An aspartate on a strand of CyaY, an iron donor protein from Candidatus Lambdaproteobacteria, marked the site studied here. Around it lay a tyrosine, hydrophobic and acidic loop residues, and a helical surface rich in charge. The binder was a 114-residue nanobody. All structures and binding effects described below came from computation rather than experiment.

Target sequence: MFAAGLIQDYFLRLDKRIYPASGLVAKAKIRGIPLEPADFVRLTKEVYDRIFDAFEDYDPDLVEAFESSDNVRITFSSGTVFVINRQRPLSQLWLATKKQGLHFNYDPDQDLWVADKTGEEFFKVLAREITQTLGQPFNF

Starting nanobody: QVQLVESGGGLVQAEGSLRLSCLVSGDGFITGRLGWYRQAPGKQREFVARIIFGDIKFYADSVRGRFTISKDNSKKTLYLQMGSLQPEDTAVYYCRLRSSPVYWGQGTQVTVSS

Residues were numbered sequentially along each chain, without an antibody scheme. In the starting model, the nanobody's Arg33, Arg50 and Arg98 converged on that aspartate, Asp111. CDR2 covered the neighbouring helical and hydrophobic surfaces, while framework Tyr37 and Phe47 met the target loop at Pro108 and Asp109. Each variant was built from, and compared with, the best design so far, called the incumbent.

## Variant 1: two aromatics

F53W+F58H ranked far lower than the starting design. In CDR2, Phe53 had rested against target Arg42 and Glu46, and Phe58 against Ile33, Leu35, Tyr106 and Pro108. The variant could not be placed reliably. Tryptophan may have been too bulky, or histidine too polar for that hydrophobic patch.

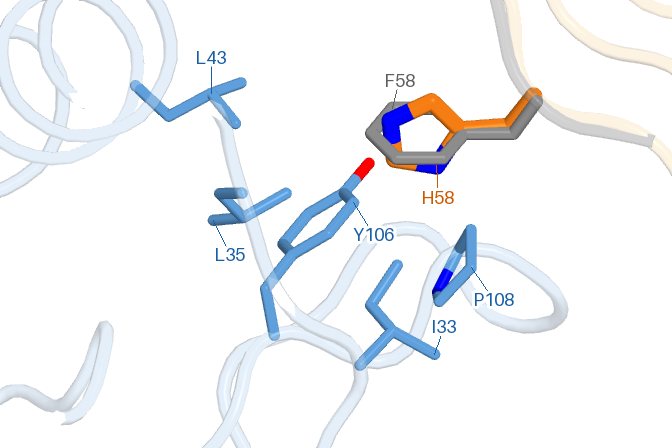
F58H near target Ile33, Leu35, Tyr106 and Pro108 on the earlier pose, with the old side chain gray, the new one orange and target residues blue. Here and below, any dashes link polar atoms that lie close in one sampled model; the text follows the consensus of the predictions, so the two can differ.

## Variant 2: positions 52 and 55

I52M+D55G was predicted to weaken binding greatly. In CDR2, Ile52 had contacted target Leu43 and Tyr106, and Asp55 had formed a salt bridge with Arg42. No dependable complex emerged. Glycine cannot supply that charge pairing, although the more flexible methionine may also have contributed.

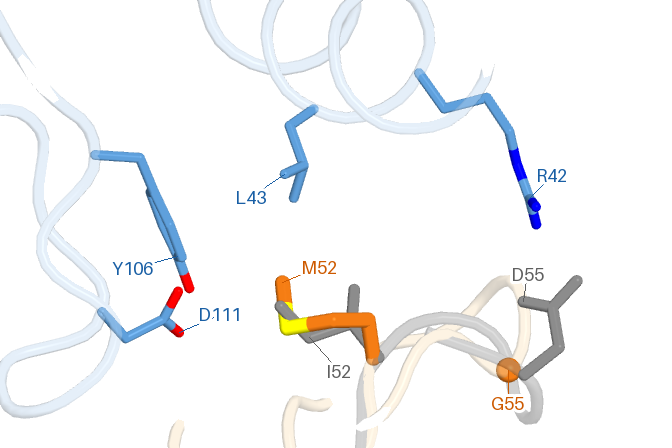
I52M+D55G on the earlier pose, beside target Arg42, Leu43 and Tyr106.

## Variant 3: two charged residues

D55G+R98F also fell far below the incumbent in rank, and its placement was uncertain. Besides removing the partner of target Arg42, it replaced a CDR3 arginine that had engaged both the carboxylate and the backbone of Asp111. Phenylalanine can make neither polar interaction, but its effect could not be separated from the glycine's.

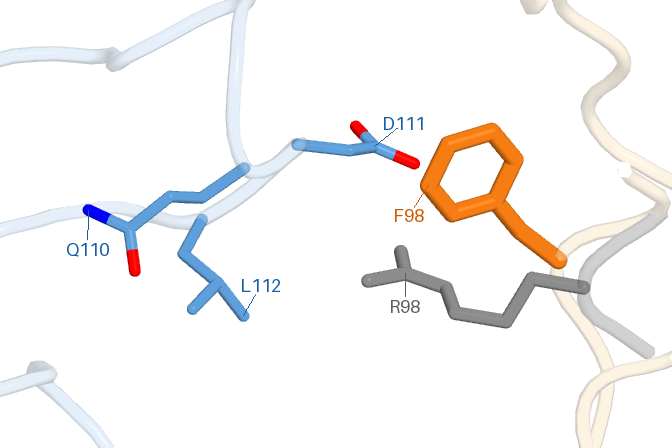
R98F on the earlier pose, near target Gln110, Asp111 and Leu112.

## Variant 4: basic residues in CDR2

For R50K+I52R, the prediction was much weaker binding. Arg50 had hydrogen-bonded to the backbone of target Pro108 and Asp109 while lying against Asp111. No convincing pose remained. Lysine keeps the charge but lacks arginine's broad hydrogen-bonding group, and Arg52 would bring charge against target Leu43 and Tyr106; either could have been costly.

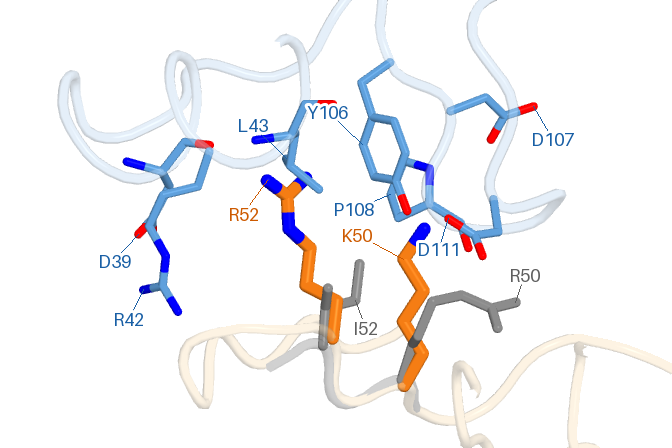
R50K+I52R on the earlier pose, near target Leu43, Tyr106, Pro108 and Asp111.

## Variant 5: positions 50 and 98

R50V+R98G ranked lower than the incumbent. Val50 only grazed target Pro108, and Gly98 made no lasting contact, so both arginines' interactions with Asp111 disappeared. The nanobody shifted, and its Phe53 reached target Leu43. That extra hydrophobic contact apparently did not compensate for the lost polar ones.

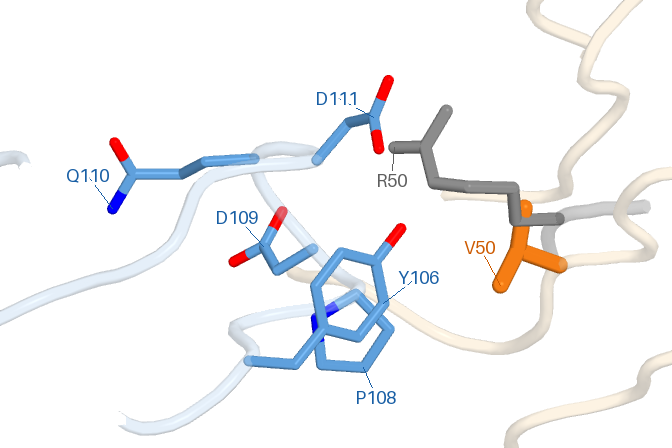
R50V beside target Pro108, Asp109 and Asp111.

## Variant 6: positions 33 and 53

R33G+F53L was predicted to weaken binding severely, leaving the starting design as incumbent. Arg33, in CDR1, had formed salt bridges with target Glu46 and Asp111. Glycine offers nothing to either acid, and leucine lacks the flat ring that Phe53 had laid against Arg42 and Glu46. With no trustworthy pose, the cause stayed unresolved.

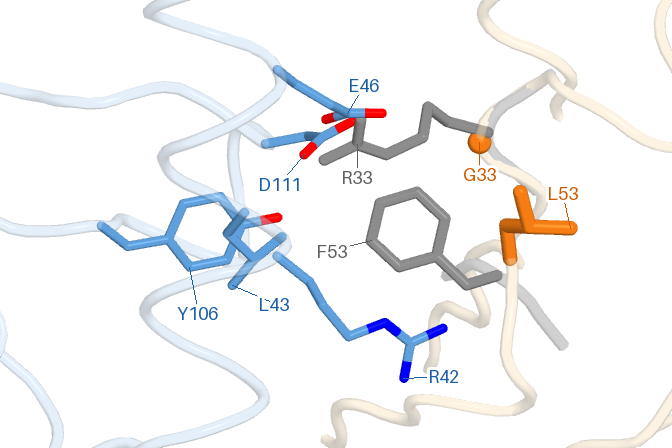
R33G+F53L on the earlier pose, near target Arg42, Glu46 and Asp111.

## Variant 7: positions 56 and 100

I56L+S100G ranked higher and became the incumbent. In CDR2, Ile56 had contacted target Asp39; leucine, which branches farther from the backbone, reached Leu43 too. The nanobody's Phe53 also gained contact with Leu43, while Ile52 loosened from it. Position 100, in CDR3, had no persistent contact before or after. Better coverage of Leu43 was a plausible explanation, though neither swap was tested alone.

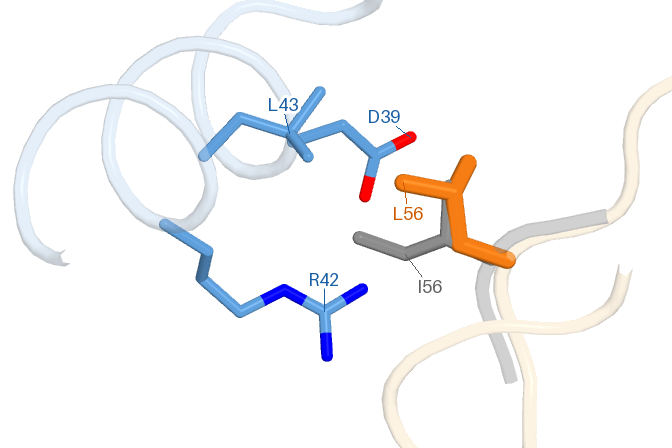
I56L beside target Asp39, Arg42 and Leu43.

## Variant 8: positions 30 and 98

I30A+R98T was predicted to strengthen binding, and both swaps were carried forward. Position 30, in CDR1, made no stable contact either way. Thr98 gave up the salt bridge to target Asp111, and the nanobody's Arg50 formed one instead, while Tyr37 and Arg50 lost their hydrogen bonds to the Asp109 backbone. Less crowding of positive charge may have helped, but the contacts did not clearly explain the gain.

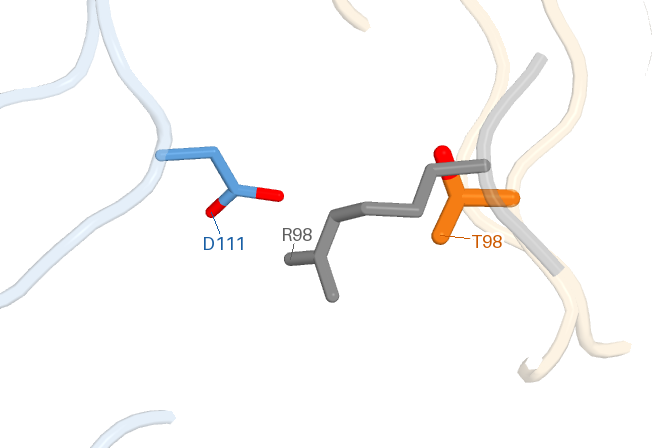
R98T near target Asp111.

## Variant 9: position 53

On its own, F53E ranked far lower and gave no credible complex. The phenylalanine had by then covered target Arg42, Leu43 and Glu46. Although glutamate might pair with Arg42, it would also give up the ring's packing and put negative charge near Glu46, which probably outweighed any attraction.

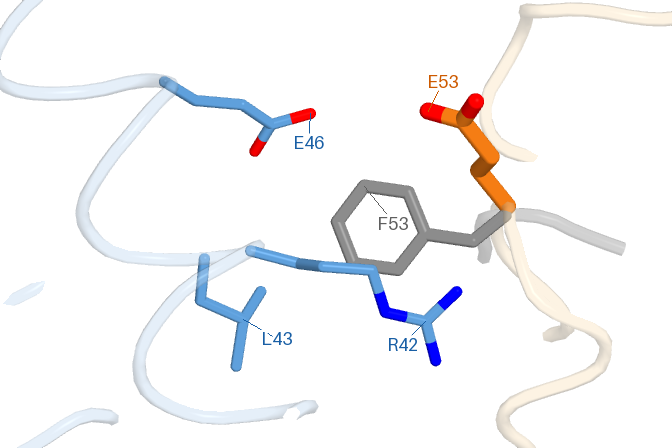
F53E on the earlier pose, facing target Arg42, Leu43 and Glu46.

## Variant 10: positions 53 and 56

Much weaker binding was predicted for F53W+L56D. Both original residues had contacted target Leu43, and Leu56 also lay against Asp39. The variant's position could not be established. Aspartate would face a like charge and a hydrophobic side chain, a poor match, while the larger tryptophan again went untested in isolation.

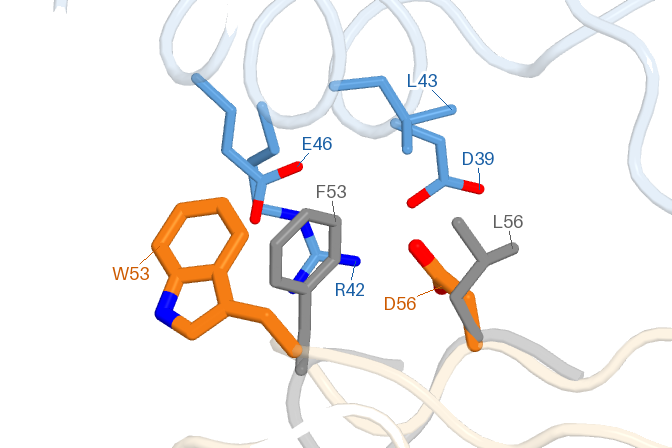
F53W+L56D on the earlier pose, near target Asp39, Arg42, Leu43 and Glu46.

## Variant 11: charges in CDR2

I52E+D55R ranked well below the incumbent, a large drop with no reliable pose. Ile52 had been only lightly in touch with target Leu43, Tyr106 and Asp111, but glutamate there would approach another acid. Arg55 would turn the salt bridge with target Arg42 into a meeting of positive charges. Repulsion was plausible at either position.

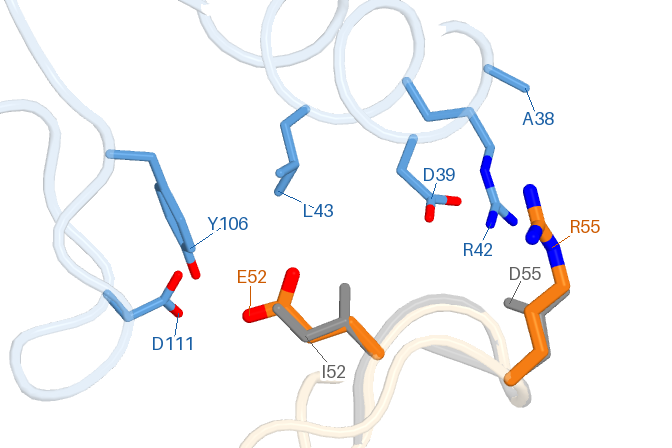
I52E+D55R on the earlier pose, near target Arg42, Leu43, Tyr106 and Asp111.

## Variant 12: positions 33 and 50

With R33E+R50L, predicted binding weakened sharply and the docking became uncertain. Both arginines had formed salt bridges with target Asp111; Arg33 also engaged Glu46, and Arg50 the Pro108 backbone. Glutamate would probably repel both acids, and leucine's side chain cannot hydrogen-bond.

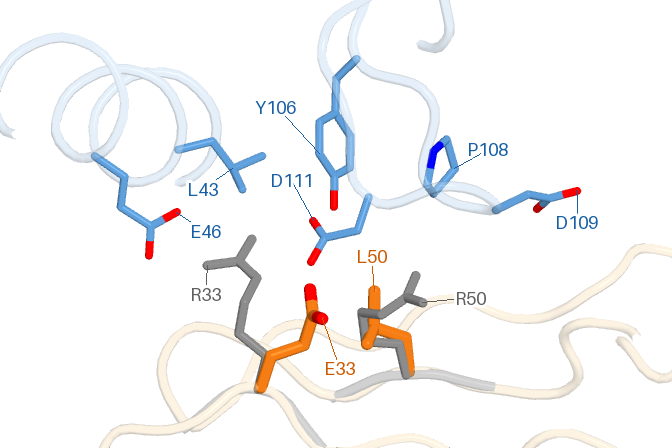
R33E+R50L on the earlier pose, near target Glu46, Pro108 and Asp111.

## Variant 13: positions 33 and 58

R33Q+F58M ranked far lower and did not settle into a dependable pose. Glutamine could still hydrogen-bond to target Glu46 or Asp111, though without arginine's charge. Methionine stayed hydrophobic but lacked the ring that had spanned target Ile33, Leu35, Tyr106 and Pro108. Either change, or both, might have accounted for the drop.

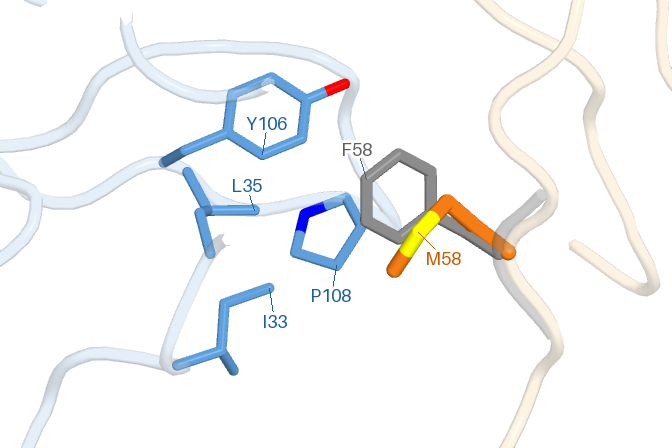
F58M on the earlier pose, against target Ile33, Leu35, Tyr106 and Pro108.

## Variant 14: position 33

The single swap R33H was predicted to strengthen binding and yielded a new incumbent. Histidine replaced the salt bridges to target Glu46 and Asp111 with hydrogen bonds and nestled against both residues. The nanobody's Tyr37 regained its bond to the Asp109 backbone, and Ile52 closed on Leu43 again. A compact polar ring seemed to fit between the acids better than a long charged chain, perhaps letting neighbouring contacts tighten.

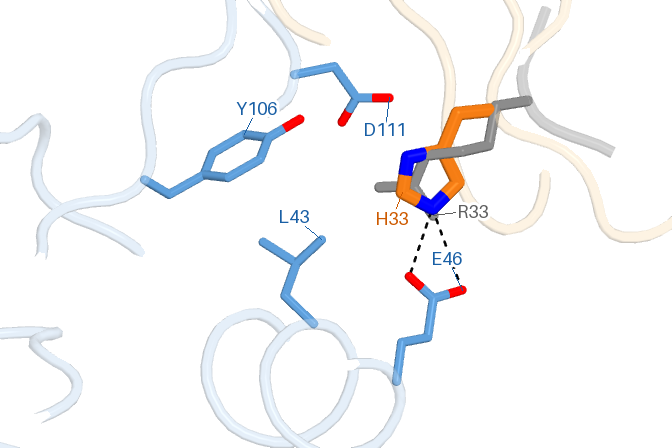
R33H beside target Glu46 and Asp111.

## Variant 15: position 96

R96Y ranked lower and was not kept. This CDR3 arginine had only brushed target Gln110 and Asp111, and tyrosine retained just a light contact with Asp111. The nanobody's Arg50 even recovered a hydrogen bond to the Asp109 backbone. Direct contacts therefore explained little; losing positive charge near an acidic surface was one possible cause.

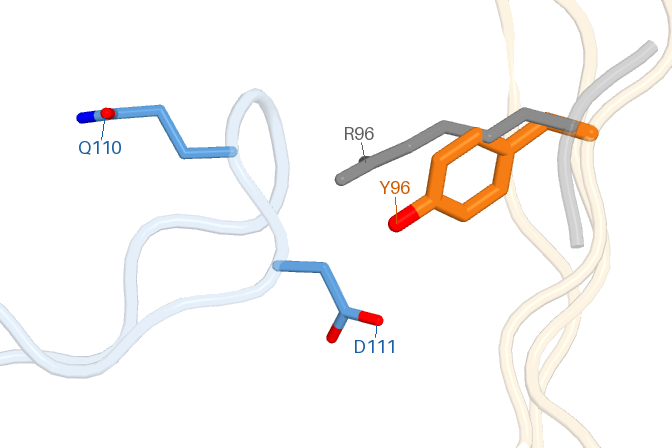
R96Y near target Gln110 and Asp111.

## Variant 16: positions 53 and 55

F53N+D55K was predicted to weaken binding greatly. Asn53 still met target Arg42 but no longer covered Leu43 or Glu46. Lys55 made no sustained contact where aspartate had paired with Arg42, and the nanobody's His33 lost its close fit against Glu46. Reduced packing and reversed charge probably both loosened the hold on the helical surface.

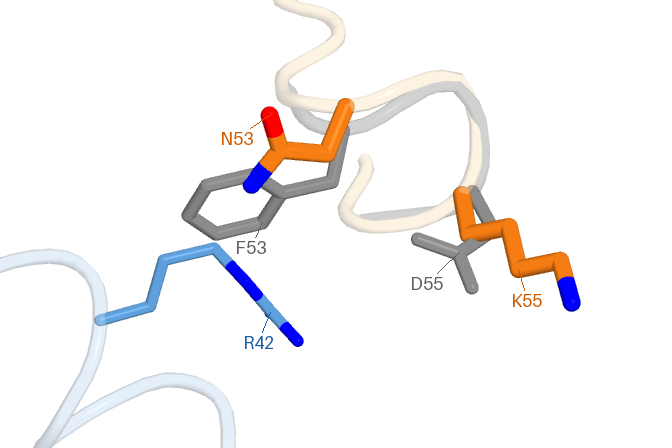
F53N+D55K near target Arg42, with the old binder laid onto the new pose.

## What the site favored

Variant 14 was the best design overall, carrying I30A+R33H+I56L+R98T+S100G. It ranked far higher than the start, and its interface was predicted with confidence.

Final nanobody: QVQLVESGGGLVQAEGSLRLSCLVSGDGFATGHLGWYRQAPGKQREFVARIIFGDLKFYADSVRGRFTISKDNSKKTLYLQMGSLQPEDTAVYYCRLTSGPVYWGQGTQVTVSS

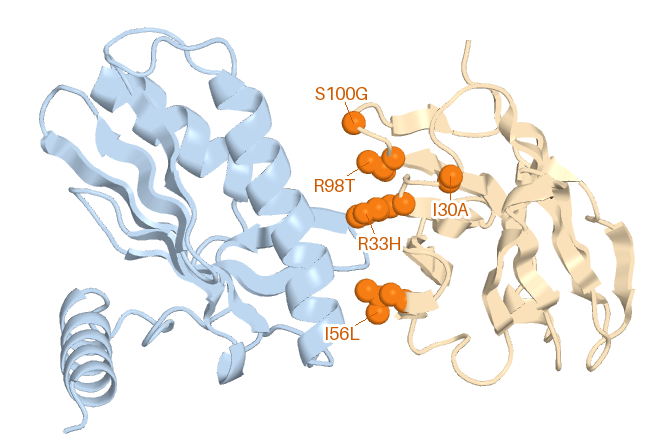
The final complex, with the target pale blue, the nanobody pale orange and side chains that differ from the start as orange spheres.

The predictions favored a compact hydrogen-bonding ring, His33, between target Glu46 and Asp111, supported by Arg50 reaching Asp111 and the Pro108 backbone. With Arg50 present, arginine at nanobody position 98 was dispensable, whereas Arg96 was preferred to tyrosine despite its slight contact. Framework Tyr37 and Phe47 contacted the target's Pro108–Asp109 loop but were never varied.

In CDR2, the models favored hydrophobic Ile52, Phe53 and Leu56 around target Leu43, acidic Asp55 opposite Arg42, and aromatic Phe58 on the patch formed by target Ile33, Leu35, Tyr106 and Pro108. Of these, only position 53 was changed alone, so the other preferences were less certain. The predictions argued against putting charged or polar groups on these hydrophobic surfaces, removing the acid facing Arg42, and placing acids opposite Asp39, Glu46 or Asp111.